The binder covers a stretch of β-strands on the protein-export chaperone SecB from Enterococcus faecalis, together with the loop at the C-terminal end of the target chain. This surface mixes leucines, isoleucines and tyrosines with polar and charged side chains. The binder is a nanobody (VHH). All structures and binding effects described here are computed, and none has been measured.

Target sequence: MATITFKEYYLDKITYKENENYNQESENPLKISTNFNSDILFSKDNVLVSIEAELGDFGDEDCPFKLEVSLNGYFKYTVDKDDSNDVEQLKQLVTQNALAILYPYLRNVVSDVTLKSNRFPAYILPVMNIAELMKKKDSIKIYDIEDLKSND

Starting nanobody: EVQLVESGGGLVQAGGSLRLFCAASGFTFDRYDMAWLRQAPGKRREWVAYILTPYFPFYADSVRDRFTISRDNAKNTVSLQMNSLKPEDTAIYFCAALPPFGASLGRKELRPDHWGQGTQVTVSS

Structure prediction before any mutation:
Amino acid sequence: MATITFKEYYLDKITYKENENYNQESENPLKISTNFNSDILFSKDNVLVSIEAELGDFGDEDCPFKLEVSLNGYFKYTVDKDDSNDVEQLKQLVTQNALAILYPYLRNVVSDVTLKSNRFPAYILPVMNIAELMKKKDSIKIYDIEDLKSND
Amino acid sequence: EVQLVESGGGLVQAGGSLRLFCAASGFTFDRYDMAWLRQAPGKRREWVAYILTPYFPFYADSVRDRFTISRDNAKNTVSLQMNSLKPEDTAIYFCAALPPFGASLGRKELRPDHWGQGTQVTVSS
Repeated sequence: MATITFKEYYLDKITYKENENYNQESENPLKISTNFNSDILFSKDNVLVSIEAELGDFGDEDCPFKLEVSLNGYFKYTVDKDDSNDVEQLKQLVTQNALAILYPYLRNVVSDVTLKSNRFPAYILPVMNIAELMKKKDSIKIYDIEDLKSND
Repeated sequence: EVQLVESGGGLVQAGGSLRLFCAASGFTFDRYDMAWLRQAPGKRREWVAYILTPYFPFYADSVRDRFTISRDNAKNTVSLQMNSLKPEDTAIYFCAALPPFGASLGRKELRPDHWGQGTQVTVSS
């Protein structure tokens, strides 16, 4: 069992651009694809979560914009017992919880940026189990700082 | 040209303190994660402390609560405050710069782009 404490997050990158291929005469609903990727860096008692959301596709005439948001979250965690046989399971559980905590902040940034464009309705990321979605798509990469390469 | 230059090493008695410095030039310092590694005689190089941009420190278990890593992006320096030094801390200490962790998702490994030449720390009993 692990206890996770959220310490802070910060934005790394926000990129918003309207889609020049957007068909303003279209009667189709707006289409905004979403894609998520995350890198997770573990140490003994800290974890850094980097998550990137990519919204939109310039090649879709029903897509009004493309938005990229990169967000980093810093967490502390503790474990009740030393259990070296379950290290991978522990990292998966900590990762799931950290992404779940960070996702609402990502939702807020996406909604704020799209709202401030004042050209299209604000886009609100749905309530979902973001960790399960990303795990199913193999879009989470987990690193341990102890594996830092000293090549040279 | 990229340079990382360590300083502040020396001889100290067990229980003492030292502060290491690493001066960086020739690259965009505030876009890099920084680390200290060390290599004791006859051993492989090991990680000591790691500070992600903008300001997230990580420590090896053997130095946790004794060492403090910090960075000054205005002066392009990273430092390592080492307190309560033990003879097993004796090593050559290296400064290293790594690509930013969150800037290029899908990175295959944590590998420094740049290394310093090292500074010797010797802790006598």

Numbering runs sequentially along each chain and follows no antibody scheme. At the start, the nanobody's CDR2 lies over target Y10, L41, L48 and Y74, while CDR3 extends from the strands around target D39 to the C-terminal loop, which framework residues also touch. Each round makes substitutions in the parent sequence, meaning the best design so far.

Round 1 tries F58->D + L98->P, and the modelled interaction gets weaker. Binder F58 rests against target L41, S43, N46 and Y74. Aspartate gives up those contacts and sits near target E146, a like charge, in a shifted pose. Proline at 98 loses only a marginal contact with target L148, so lost packing and repulsion at 58 seem the likelier cause. The parent sequence stays.

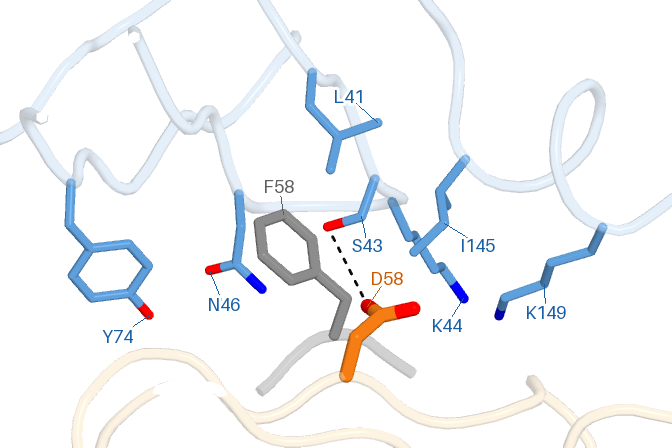
F58->D near target L41, S43, N46 and Y74, with the old side chain in gray, the new one in orange and target residues in blue. Here and below, any dashes link polar atoms that lie close in one sampled model; only those that persist from model to model count as bonds in the text.

In round 2, L52->D + L110->I leaves predicted binding about the same and is not kept. Aspartate at 52 still meets target L48. Isoleucine at 110 retains target Y143 and L148 but loses I145 and the backbone hydrogen bond with K149. New hydrogen bonds elsewhere, including one from binder W47 to the backbone of target K149, may compensate.

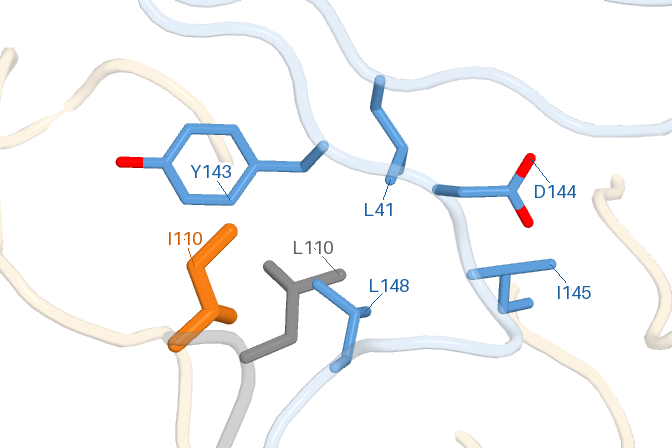
L110->I beside target L41, Y143, I145 and L148.

Round 3, L52->D + F58->Y, is predicted to weaken binding greatly. The variant cannot be placed reliably, so the fate of the old contacts, from binder L52 to target L48 and from binder F58 to the patch around target L41, is unknown. Since D52 is tolerated in round 2, suspicion falls on the added hydroxyl at 58 or on the combination.

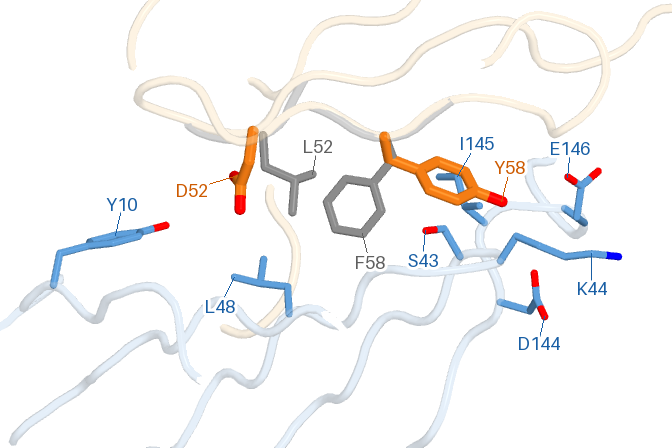
F58->Y and L52->D laid onto the earlier design's pose, near target Y10, S43, L48 and I145.

With P100->K + G106->H in round 4, the modelled interaction gets much stronger. Binder P100 has no lasting contact, whereas lysine forms a salt bridge with target D12. Binder G106 only grazes the target, but histidine lies against target N37, S139 and K141 and hydrogen-bonds to the backbones of S38 and S139, while its own backbone bonds to target D39. Both substitutions put nearly idle positions to use, so either could account for the gain. This becomes the parent sequence.

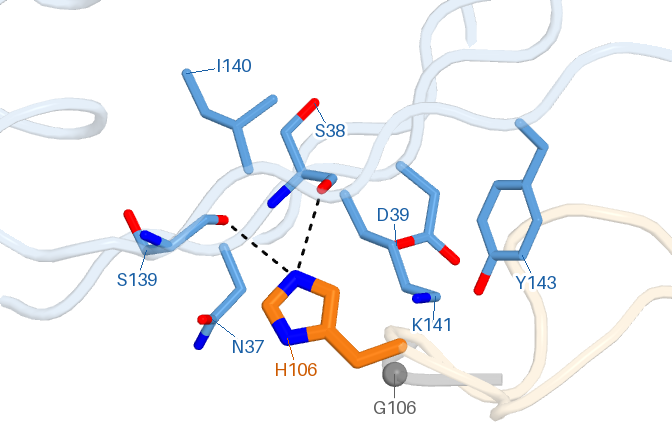
G106->H among target N37, S38, D39, S139 and K141.

Round 5 brings A35->V + R111->S, with no appreciable change in predicted binding. Valine, like alanine, only brushes target L148. Serine keeps the arginine's contact with target K149 but drops its hydrogen bonds to N151, which suggests that those bonds add little. The parent sequence is unchanged.

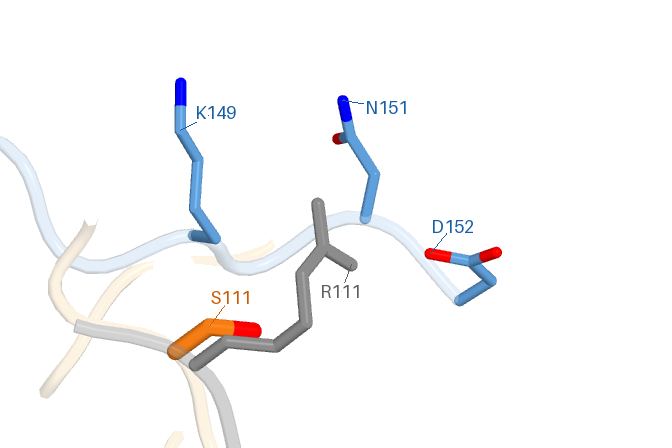
R111->S next to target K149, N151 and D152.

G102->S + R107->I, in round 6, is predicted to boost binding. Where glycine hardly reaches target S50, serine hydrogen-bonds to target D12, a hydroxyl being a natural partner for a carboxylate. Isoleucine preserves the backbone hydrogen bond from 107 to target Y143 and adds packing against that tyrosine. Binder A103 also settles onto target S50, although binder L105 loses contacts and binder R45 loses a salt bridge. Both substitutions are carried forward.

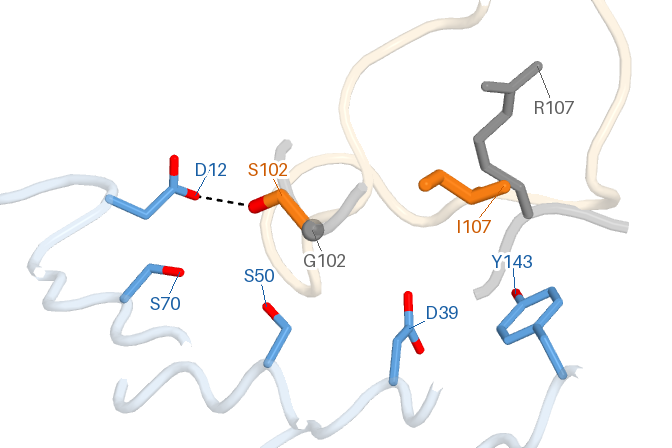
R107->I and G102->S with target D12, D39, S50 and Y143.

Round 7 tests L52->I + P112->L, and the modelled interaction gets much weaker. Position 52 still touches target L48. Leucine at 112 keeps the proline's contact with target L148 and adds S150 and a backbone hydrogen bond with K149, but binder L37 and R45 lose their hold on target S150. Proline's rigid ring may shape CDR3 so that the target loop can reach the framework, though the substitution at 52 could also contribute.

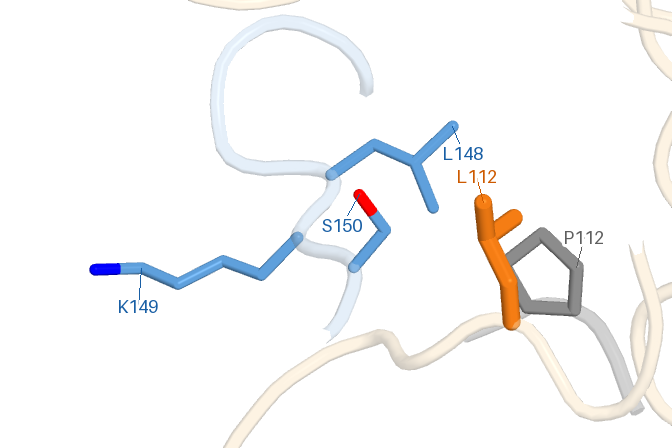
P112->L beside target L148, K149 and S150.

In round 8, L110->G + R111->A is predicted to diminish binding sharply. In the parent sequence, L110 nestles against target Y143 and L148 and pairs its backbone with target K149, which binder R111 also touches. The variant yields no trustworthy pose. Because serine is tolerated at 111, replacing the hydrophobic leucine with flexible glycine is the more plausible cause.

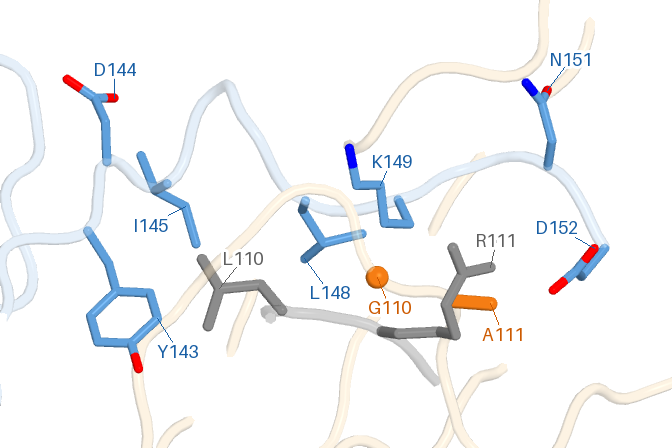
L110->G and R111->A laid onto the earlier design's pose, near target Y143, L148, K149 and N151.

Round 9 introduces F101->W + A103->V, which is predicted to weaken binding severely. Binder F101 sits among target D39, I40, L41, L48 and Y143, and binder A103 lies close against target S38, S50 and I51. Both replacements are larger and may not fit these sites, but there is no dependable model of the new complex to show it.

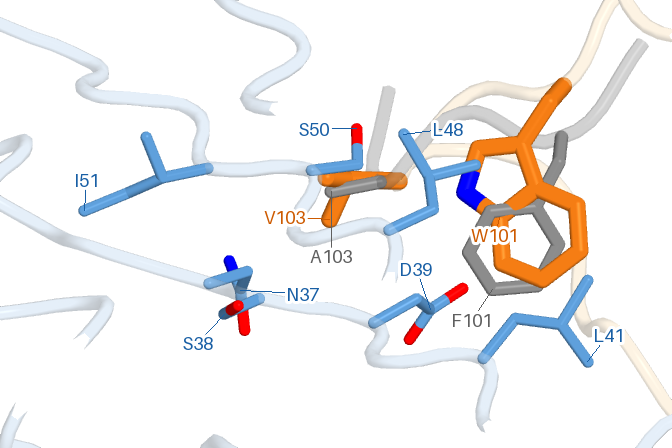
F101->W and A103->V with target S38, D39, L41, L48, S50 and I51.

The modelled interaction gets weaker with S104->A + L110->I in round 10. Position 104 skims target K13, E52 and S70 before and after, losing only a faint contact with D12. Isoleucine at 110 retains the leucine's contacts with target Y143, L148 and K149 and adds L41. The contacts do not explain the decline.

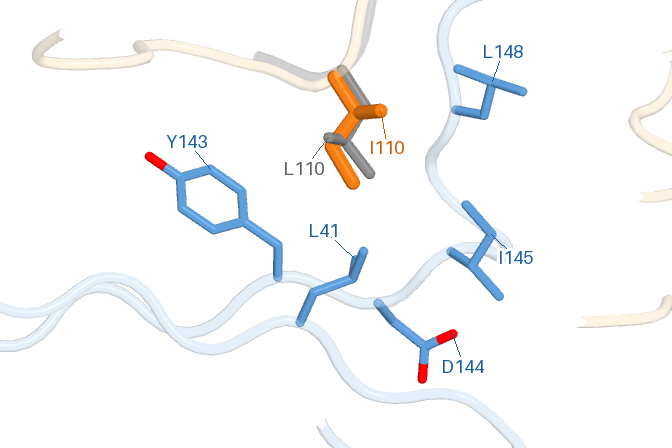
L110->I among target L41, Y143, D144, I145 and L148.

Round 11, S102->Y + P112->I, makes the modelled interaction far weaker. Tyrosine leans on target D12 without the serine's hydrogen bond, and neighbouring binder A103 loses its backbone bond to target S50. Isoleucine at 112 only grazes target L148, where proline sits firmly. Bulk at 102 and the loss of proline, as in round 7, could each be responsible.

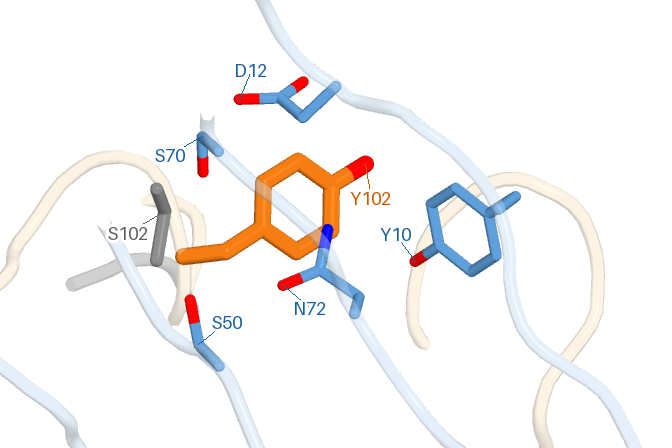
S102->Y near target Y10, D12, S50, S70 and N72.

In round 12, F101->W + A103->L is predicted to diminish binding greatly. As in round 9, no reliable pose shows what becomes of the phenylalanine's contacts around target L41 or the alanine's around target S50. Crowding is again a reasonable inference, but both rounds contain W101, so neither isolates the effect of size at 103.

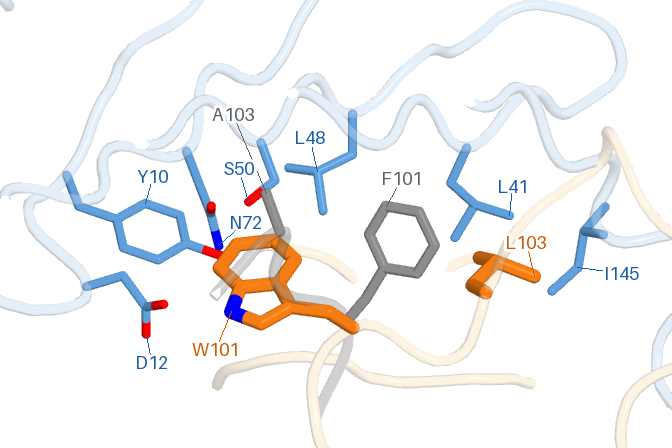
F101->W and A103->L laid onto the earlier design's pose, with target D12, L41, L48, S50 and N72.

Round 13 combines A103->L + H106->F, and predicted binding falls steeply. In the current parent sequence, H106 has only glancing contact with target N37 and E52, while binder A103 fits closely and makes a backbone hydrogen bond to target S50. The variant's placement is too uncertain to read. Every pair that enlarges 103 has fared poorly, which points to limited room there without clearing F106.

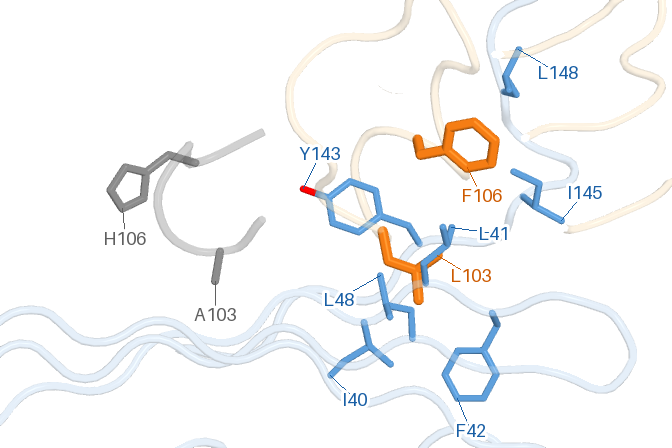
A103->L and H106->F laid onto the earlier design's pose, with target I40, L41, F42, L48 and Y143.

Round 14 makes L52->T + P54->E, and the modelled interaction gets stronger. Threonine trades the leucine's contact with target L48 for packing and a hydrogen bond with target Y74. Glutamate keeps the proline's contact with target Y10, lies against Y74 and hydrogen-bonds to N72 and Y74. Binder F56 loses target E8 and Y10 but gains N46. Supplying partners for the target's hydroxyl and amide groups probably helps, and both substitutions enter the parent sequence.

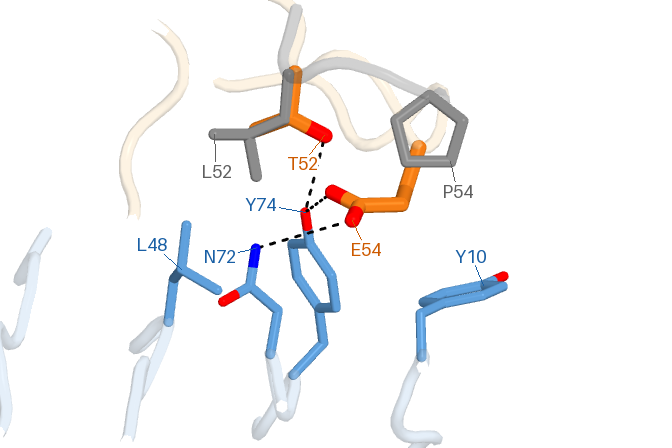
P54->E and L52->T beside target Y10, L48, N72 and Y74.

S104->N + L110->M, in round 15, is predicted to weaken binding by a wide margin. Asparagine loosens the serine's contact with target K13, while methionine reproduces the leucine's contacts with target L41, Y143, L148 and K149. Elsewhere, binder W47 and E54 lose hydrogen bonds and binder P112 leaves target L148, though binder P57 and F58 gain contacts. The local changes alone hardly explain so large a drop.

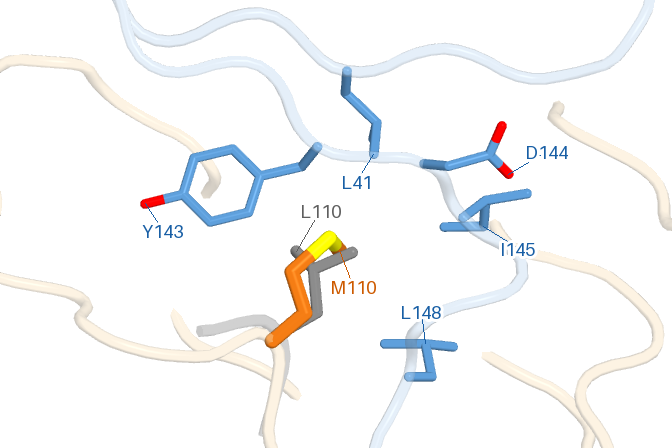
L110->M near target L41, Y143, I145 and L148.

In round 16, E54->W + L110->D leaves the modelled interaction much weaker. Tryptophan touches target Y10, L48 and N72 but lacks the glutamate's hydrogen bonds. Aspartate at 110 makes no persistent contact, as might be expected of a charge facing the hydrophobic target residues L41, Y143 and L148. The pose shifts and binder L37 and R45 lose contacts with target S150. Either substitution could be costly.

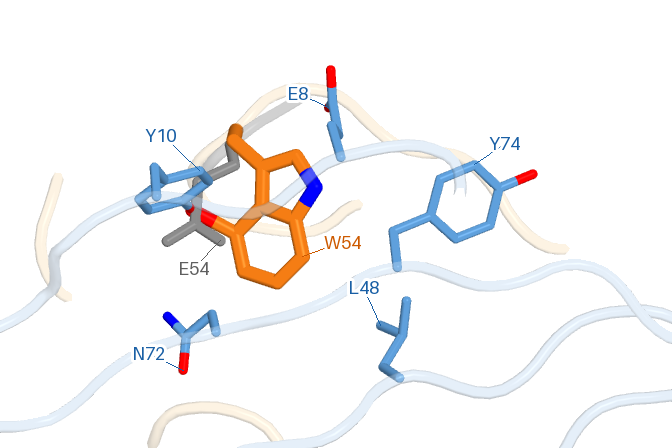
E54->W with target E8, Y10, L48, N72 and Y74.

Round 17 tries E54->F + F56->H, which is predicted to diminish binding heavily. Phenylalanine at 54 lies across target Y10, L11, D12 and N72, but its ring cannot replace the hydrogen bonds to N72 and Y74. Histidine at 56 keeps target Y74 and loses N46, and the pose moves. Together with round 16, this suggests that polar bonding suits 54 better than aromatic bulk, although neither round changes it alone.

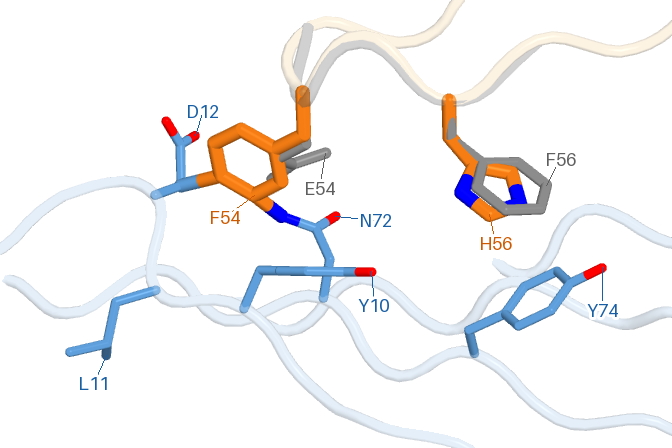
E54->F and F56->H, with the old binder laid onto the new pose, near target Y10, L11, D12, N72 and Y74.

The best design of the series is the parent sequence from round 14, carrying L52->T + P54->E + P100->K + G102->S + G106->H + R107->I. Its predicted binding is far stronger than that of the start, and its interface is modelled with confidence.

Final nanobody: EVQLVESGGGLVQAGGSLRLFCAASGFTFDRYDMAWLRQAPGKRREWVAYITTEYFPFYADSVRDRFTISRDNAKNTVSLQMNSLKPEDTAIYFCAALPKFSASLHIKELRPDHWGQGTQVTVSS

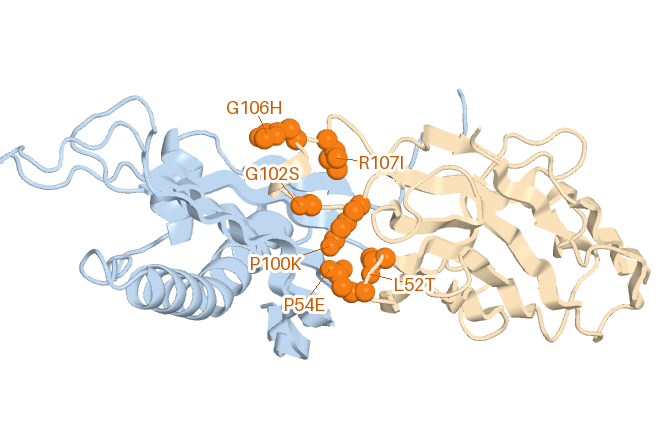
The whole final complex, with the target in pale blue, the binder in pale orange and the side chains that differ from the start as orange spheres.

Against this surface of SecB, the predictions favor a hydrophobic centre bordered by well-matched polar groups. In the centre, binder Y50, F58, F101 and L110 surround target L41, and binder F101, I107 and L110 cover target Y143. The target's C-terminal loop is held at L148 by binder W47, Y50, L98, L110 and P112, at K149 by the backbone of binder L110, and at S150 by framework residues L37, R45 and W115.

Around that centre, the favored binder residues are lysine at 100 and a small hydrogen-bond donor at 102, both facing target D12, and threonine at 52 with glutamate at 54, facing target Y74 and N72. Binder D61 and R64 pair with the opposite charges of target K44 and D45. Binder H106 arrives with a large predicted gain, but its early contacts do not persist, so its role is uncertain.

Since substitutions come in pairs, advice on any one position is an inference. The predictions favor keeping phenylalanine at binder positions 58 and 101, a residue as small as alanine at 103, serine at 104, leucine at 110 and proline at 112. They argue against extra bulk from 101 to 103, aromatic rings at 54, negative charge at 58 or 110, and removing the side chain at 110.